The target is an S24 peptidase from a Verrucomicrobiota bacterium. Its site centers on two strands, one running from Thr40 to Met45 in the sequence below and the other from Glu82 to Arg86, with Phe119, Arg65 and the Pro37 loop nearby.

Target sequence: MKNADIHTGGSGGGFPSPAEHFPKGSLSLDDYLVKRPAATFFMRMEGEALVLQGICPGDILVVDRSLAPAPGDLAVVVVENEYLVRVWRKGKDGGVRLEAANPAFEPIDVPPRHPVDLFGKVTAVVRKL

Starting design: MSKELKKLVKELEKKLDELKKKGKPGSTPASIEKVVDKIFAKAKDPEDYLVINKKILPYFLVQ

This is the structural model for those sequences.
Amino acid sequence: MKNADIHTGGSGGGFPSPAEHFPKGSLSLDDYLVKRPAATFFMRMEGEALVLQGICPGDILVVDRSLAPAPGDLAVVVVENEYLVRVWRKGKDGGVRLEAANPAFEPIDVPPRHPVDLFGKVTAVVRKL
Amino acid sequence: MSKELKKLVKELEKKLDELKKKGKPGSTPASIEKVVDKIFAKAKDPEDYLVINKKILPYFLVQ
């Protein structure tokens, strides 16, 4: 029962207020950040590949394995047995281009005949100060 | 959390720790993902998900 009727002040035939339809309790950041818990992992950012996106070493990335990235999204991929996080872009001839948000890092071009090994889409970034 | 789930989580922690050391033949992202899939097929309680992520976060790195 998500709705409740509350009479103000007692008996007397008062009507429920529309304000009595309050949502449950407090905001949970886990509920806000995690839409599919069974598909979601937290990963810790290392290095500076995404500094121009404002993502710094030590940040926590919320990664949803049930989602495929669209162009412009951040995605976690596996390249040479390492987890990398990059900006997902369309590549040549239907391939994928994986870009860092840092000019010191070379883009990775993945041709269409070698499908990208996708771990998941980054849906949020959390930084504890 | 069930005994089976706790065992899988310990396996995941071990594989993630081994991956951090690079070059370990028995620990790859592919093998980690197989264990991940088993864990989340068995984890039914949202509270289990939080415990699991808390345990693996020190080891689950991306660059």
């Amino acid at each position: 029962m998500k709705n409740a009727d509350i009479h103000t002040g007692g008996s007397g035939g008062g009507f429920p207020s529309p304000a009595e339809h309050f949502p449950k309790g407090s905001l949970s950041l886990d509920d806000y950040l995690v839409k599919r818990p069974a598909a979601t992992f937290f990963m810790r950012m290392e290095g500076e590949a995404l500094v121009l996106q404002g993502i710094c070493p030590g940040d926590i990335l919320v990664v949803d394995r049930s989602l495929a990235p669209a162009p412009g999204d951040l995605a976690v991929v596996v390249v040479e047995n390492e987890y990398l996080v990059r900006v997902w872009r369309k590549g040549k001839d239907g391939g994928v281009r994986l870009e860092a948000a840092n000019p010191a890092f070379e883009p990775i071009d993945v041709p269409p005949r070698h499908p990208v090994d996708l771990f998941g889409k980054v849906t949020a970034v959390v930084r504890k100060l | 959390m069930s005994k089976e789930l706790k065992k899988l989580v310990k396996e995941l922690e071990k594989k993630l720790d081994e991956l951090k050391k690079k070059g370990k033949p028995g620990s790859t992202p592919a093998s980690i993902e197989k264990v991940v899939d088993k864990i989340f097929a068995k984890a039914k309680d949202p509270e289990d998900y939080l415990v699991i992520n808390k345990k693996i976060l020190p080891y689950f790195l991306v660059q």

This 63-residue minibinder has three helices and a short terminal strand that pairs with the target's backbone. All structures and binding effects described here come from computation rather than experiment. Each mutant is made from the incumbent, the best design so far, and is judged against it. Mutations are always in the binder.

As a result of Thr28 to Val and Gln63 to Asn, predicted affinity is gained. Thr28 only grazes the target's Asn81, whereas Val28 hydrogen-bonds through its backbone to the target's Tyr83, and neighboring Ser27 now bonds to the target's Asn81. The shorter Asn63 gives up side-chain contacts but keeps its backbone bonds to the target's Tyr83, Val85 and Arg86. A better-seated loop may explain the gain, and both mutations are kept.

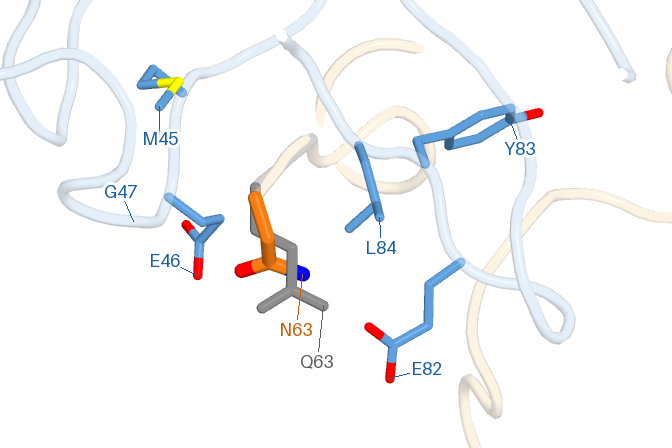
Gln63 to Asn near the target's Glu46, Glu82 and Tyr83, with the old side chain gray, the new one orange and target residues blue. Each close-up shows one of several predicted models, with close polar atoms joined by dashes; the discussion ignores those that don't recur across predictions.

The mutant combining Glu33 to Asp, Phe40 to Asp, Leu57 to Ile and Phe60 to Trp is predicted to bind far more weakly than the incumbent. Asp40 trades nonpolar contact with the target's Ala38 and Phe41 for a salt bridge to its Arg65. Asp33 loses its own bridge to that arginine and sits near the like charge of the target's Asp117. Ile57 no longer reaches the target's Met43 or Arg44, while Trp60 keeps the old partners. Poorer packing and repulsion could both contribute.

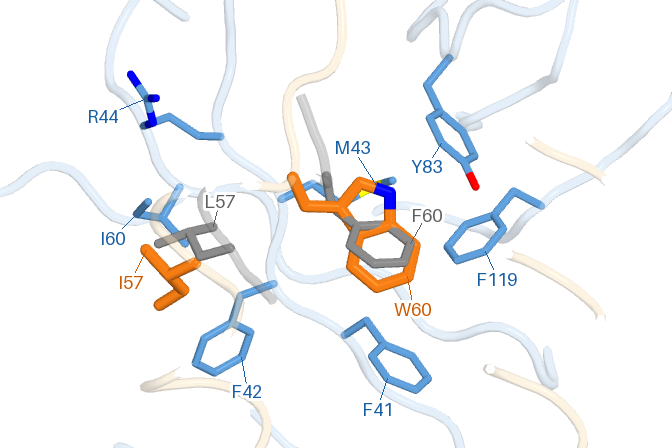
Phe60 to Trp and Leu57 to Ile beside the target's Phe41, Met43 and Tyr83.

Computationally, the binder carrying Glu33 to Gln and Ala43 to Val compares very unfavorably with the incumbent. Neutral Gln33 exchanges a salt bridge to the target's Arg65 and a hydrogen bond to its Tyr83 for a bond to its Asp117. Val43 finds no lasting partner, and the binder's Ser27 loses several contacts.

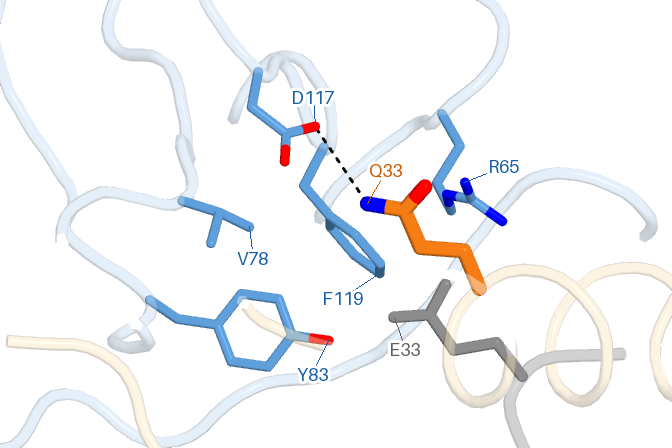
Glu33 to Gln among the target's Arg65, Tyr83 and Asp117.

With Ser27 to Arg, Lys42 to Leu and Leu61 to Tyr, predicted affinity is lost. Arg27 forms a salt bridge with the target's Asp117, Tyr61 adds contact with the target's Arg44, and Leu42 stays clear of the interface. The binder's Glu33 loses its bridge to the target's Arg65, but the contacts offer no clear explanation.

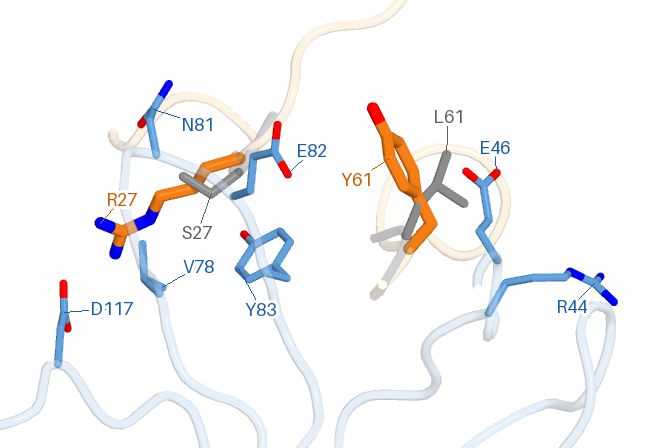
Ser27 to Arg and Leu61 to Tyr with the target's Arg44, Glu46, Asn81 and Asp117.

For the mutant with Phe40 to Asp, Leu50 to His, Phe60 to Leu and Leu61 to Ile, modelled binding is much weaker. Asp40 again leaves the target's Phe41 for its Arg65, and the smaller Leu60 falls short of the target's Phe119. His50 adds a hydrogen bond to the target's Asp30, and Ile61 keeps the same partner. The new polar bonds perhaps fail to repay the lost aromatic packing.

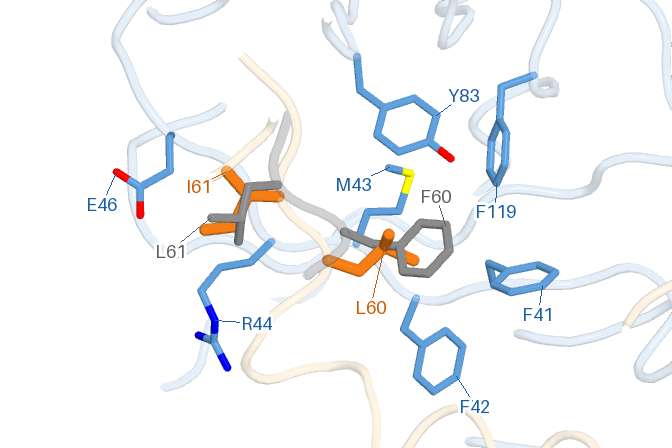
Phe60 to Leu and Leu61 to Ile near the target's Phe41, Glu46 and Phe119.

The binder carrying Phe40 to Tyr and Asn53 to Met fares far worse in the computation. Tyr40 moves from the target's Ala38 and Phe41 to its Thr40 and Phe42. The amide of Asn53 hydrogen-bonds to the backbone of those last two residues, which methionine cannot replicate. That anchor is a plausible source of the loss.

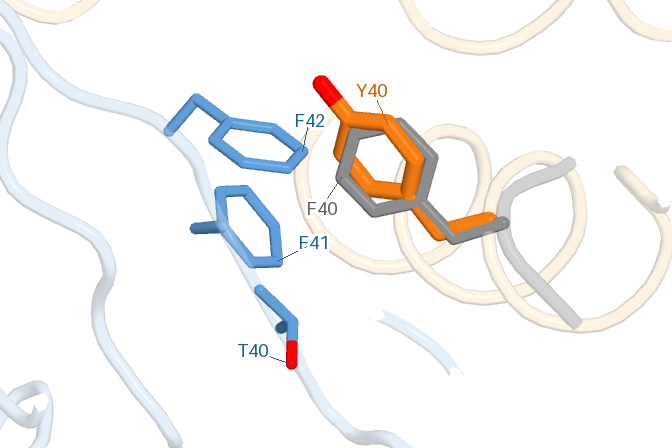
Phe40 to Tyr by the target's Thr40, Phe41 and Phe42, with the old binder laid onto the new pose.

As a result of Glu33 to Gln and Asp37 to Gln, predicted affinity drops sharply. No reliable placement of the binder emerges, so new contacts cannot be read. Removing both acids from the helix facing the target's Arg65 may leave that charge without a partner.

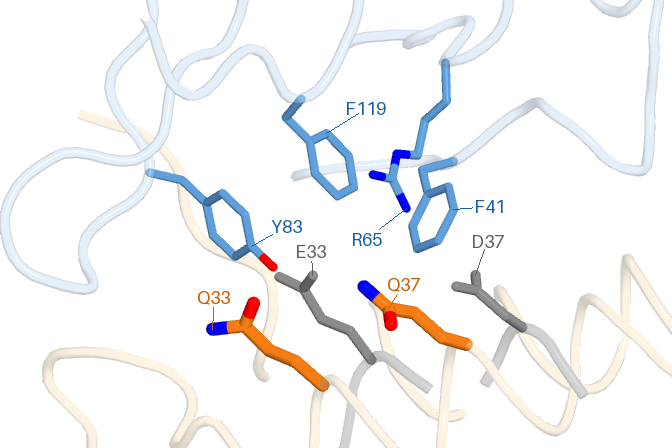
Glu33 to Gln and Asp37 to Gln, shown with the target's Phe41, Arg65 and Tyr83.

The mutant with Glu33 to Gln, Ala43 to Val and Tyr49 to Met is predicted to bind more strongly than the incumbent. Met49 keeps the tyrosine's contacts with the target's Pro37 and Ala38 and also reaches its Phe41. Val43 now meets the target's Ala38, Gln33 bonds to the target's Asn81, and Val28 takes over the loop's backbone bond to that asparagine. The first two mutations did badly by themselves, so Met49 makes the difference in this setting, probably because its flexible, nonpolar chain fits the patch better. All three are carried forward.

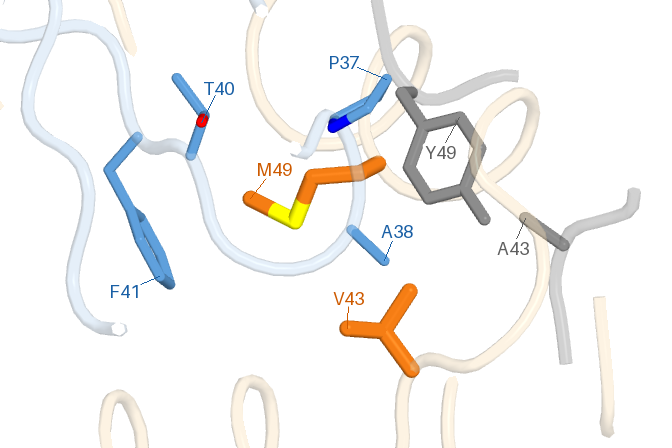
Tyr49 to Met and Ala43 to Val against the target's Pro37, Ala38 and Phe41.

Computationally, the binder carrying Leu61 to Tyr alone binds favorably compared with the incumbent. Leucine touches only the target's Glu46, while the ring spans its Arg44 as well, a flat surface suited to long charged side chains. The binder's loop also gains contacts, including a backbone bond from Gly26 to the target's Tyr83. Tyr61 is retained, and its earlier poor showing presumably reflects its companions or that background.

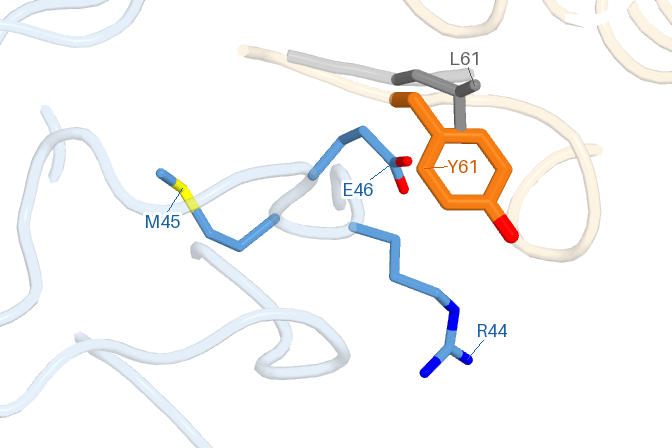
Leu61 to Tyr alongside the target's Arg44 and Glu46.

With Ser27 to Arg and Ser31 to Gly, much predicted affinity is lost. Arg27 gains a hydrogen bond to the backbone of the target's Asn81, but the binder's Pro25 leaves the target's Glu46. Position 31 has no stable contact either way, though glycine may loosen its helix.

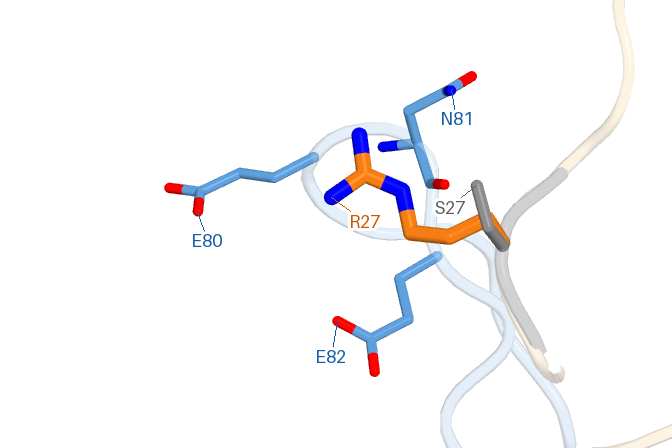
Ser27 to Arg near the target's Glu80, Asn81 and Glu82.

For the mutant with Val36 to Ile, Asn53 to Gly, Phe60 to Tyr and Tyr61 to Phe, modelled binding is far weaker. The two aromatics keep their partners, but Ile36 loses the target's Phe119, Gly53 makes none of the asparagine's bonds, and the binder shifts position. This again suggests that Asn53 is an anchor, without isolating it.

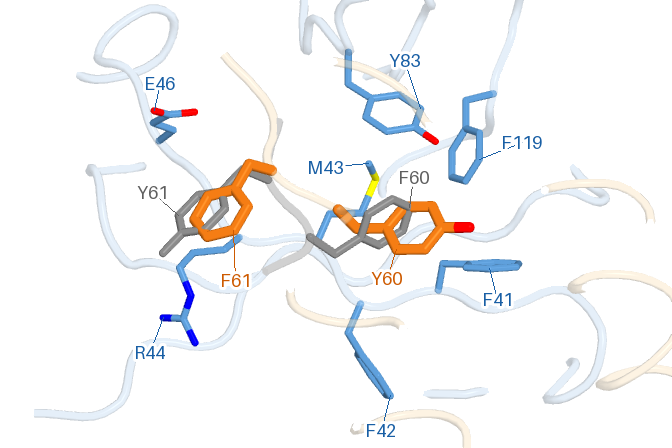
Phe60 to Tyr and Tyr61 to Phe with the target's Phe41, Arg44, Glu46 and Phe119.

The binder carrying Val28 to Met and Pro46 to Tyr compares very poorly in the computation. Val28 nestles among the target's Val78, Asn81, Glu82 and Tyr83, whereas Met28 keeps only Tyr83 and loses the backbone bond. Tyr46 adds the target's Val34 to the existing contact with its Pro37. The loop seems to fit better with a compact side chain.

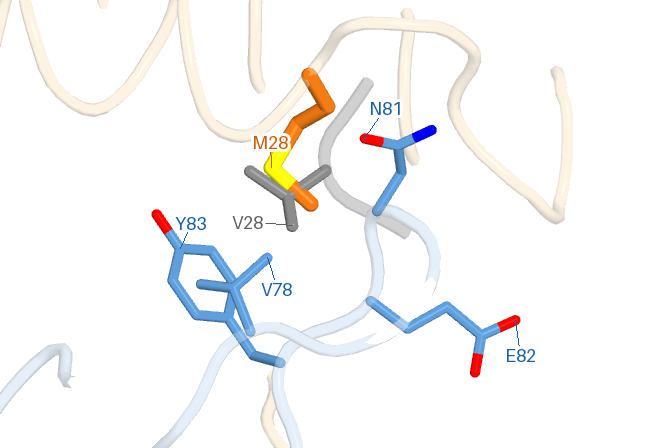
Val28 to Met beside the target's Val78, Asn81, Glu82 and Tyr83.

As a result of Gln33 to Ser and Pro46 to Phe, predicted affinity falls steeply. Ser33 loses the hydrogen bond to the target's Asn81, apparently being too short. Phe46 gains contact with the target's Asp30, but replaces a proline that may help set the start of the binder's third helix.

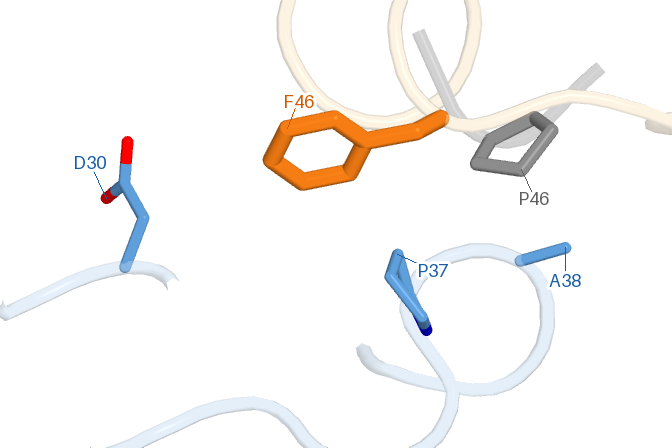
Pro46 to Phe near the target's Asp30, Pro37 and Ala38.

The mutant with Gly26 to Arg, Phe40 to Met, Pro46 to Trp and Asn63 to Trp is predicted to bind more weakly than the incumbent. Arg26 exchanges a backbone bond with the target's Tyr83 for a salt bridge to its Glu82, while Trp63 loses the hydrogen bond to that glutamate. Met40 and Trp46 keep their predecessors' partners. An exposed ion pair may be poor compensation for the lost bonds.

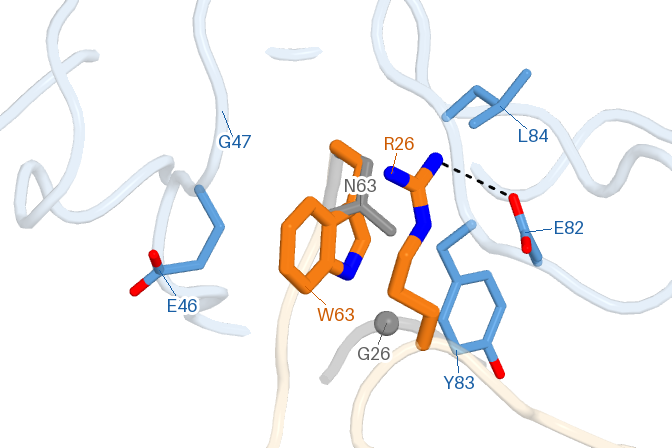
Asn63 to Trp and Gly26 to Arg around the target's Glu46, Glu82 and Tyr83.

Computationally, the binder carrying Lys3 to Pro binds comparably to the incumbent. Neither residue engages the target, and the incumbent stays.

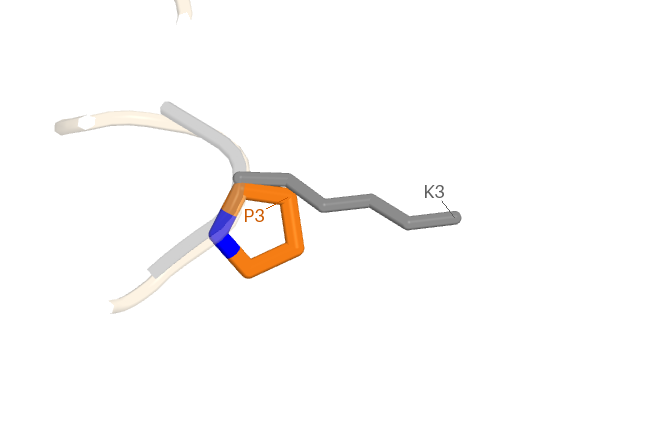
Lys3 to Pro, with no target residue close enough to be drawn.

With Lys7 to Arg, Lys22 to Ala, Ile32 to Ala and Phe40 to Glu, predicted affinity is gained. The first three positions lie off the interface. Glu40 forms a salt bridge with the target's Arg65 while still resting against its Phe41, a combination the shorter aspartate never achieves. This is a likely contributor, though the other mutations could act through the fold. All four are kept.

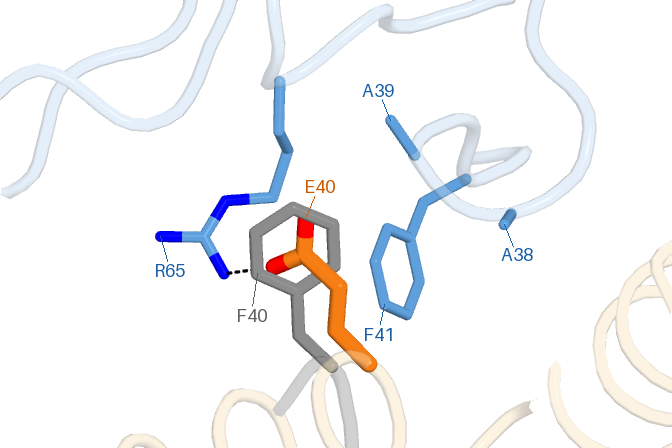
Phe40 to Glu beside the target's Phe41 and Arg65.

This last mutant is the best overall, predicted to bind far better than the starting design and with a confidently modelled interface.

Final design: MSKELKRLVKELEKKLDELKKAGKPGSVPASAQKVVDKIEAKVKDPEDMLVINKKILPYFYVN

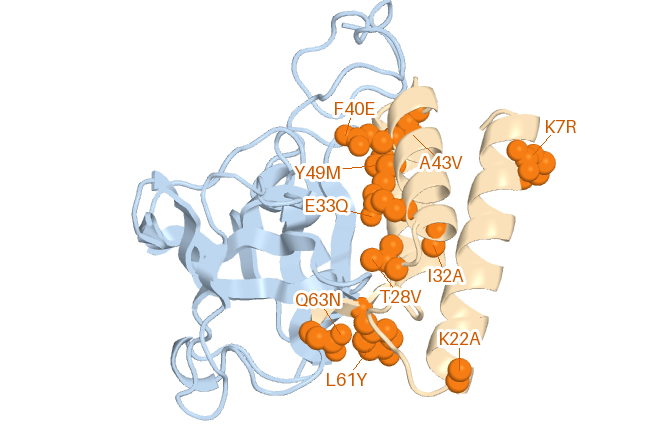
The final complex, with the target pale blue, the binder pale orange and side chains that differ from the start as orange spheres.

The predictions favor a binder whose terminal strand pairs with the target's backbone at Arg44, Glu46, Tyr83 and Val85. On that strand, Phe60 and Val62 cover the nonpolar surface around the target's Met43 and Tyr83, Tyr61 lies across its Arg44 and Glu46, and Asn63 bonds to its Glu82. The binder's helices supply the Asn53 amide for the target's backbone, nonpolar Val36, Met49, Ile56 and Leu57 for the patch around the target's Phe41, and acidic Asp37 and Glu40 for its Arg65. In the binder's loop, small Gly26 and Val28 allow close backbone bonding.

Although tested only alongside other mutations, the changes the predictions disfavor are replacing Asn53 or Phe60, putting aspartate at 40, neutralizing both 33 and 37, placing long side chains at 26 to 28, and exchanging Pro46 for an aromatic. A new salt bridge appears to help most when the packing and backbone bonds around it survive.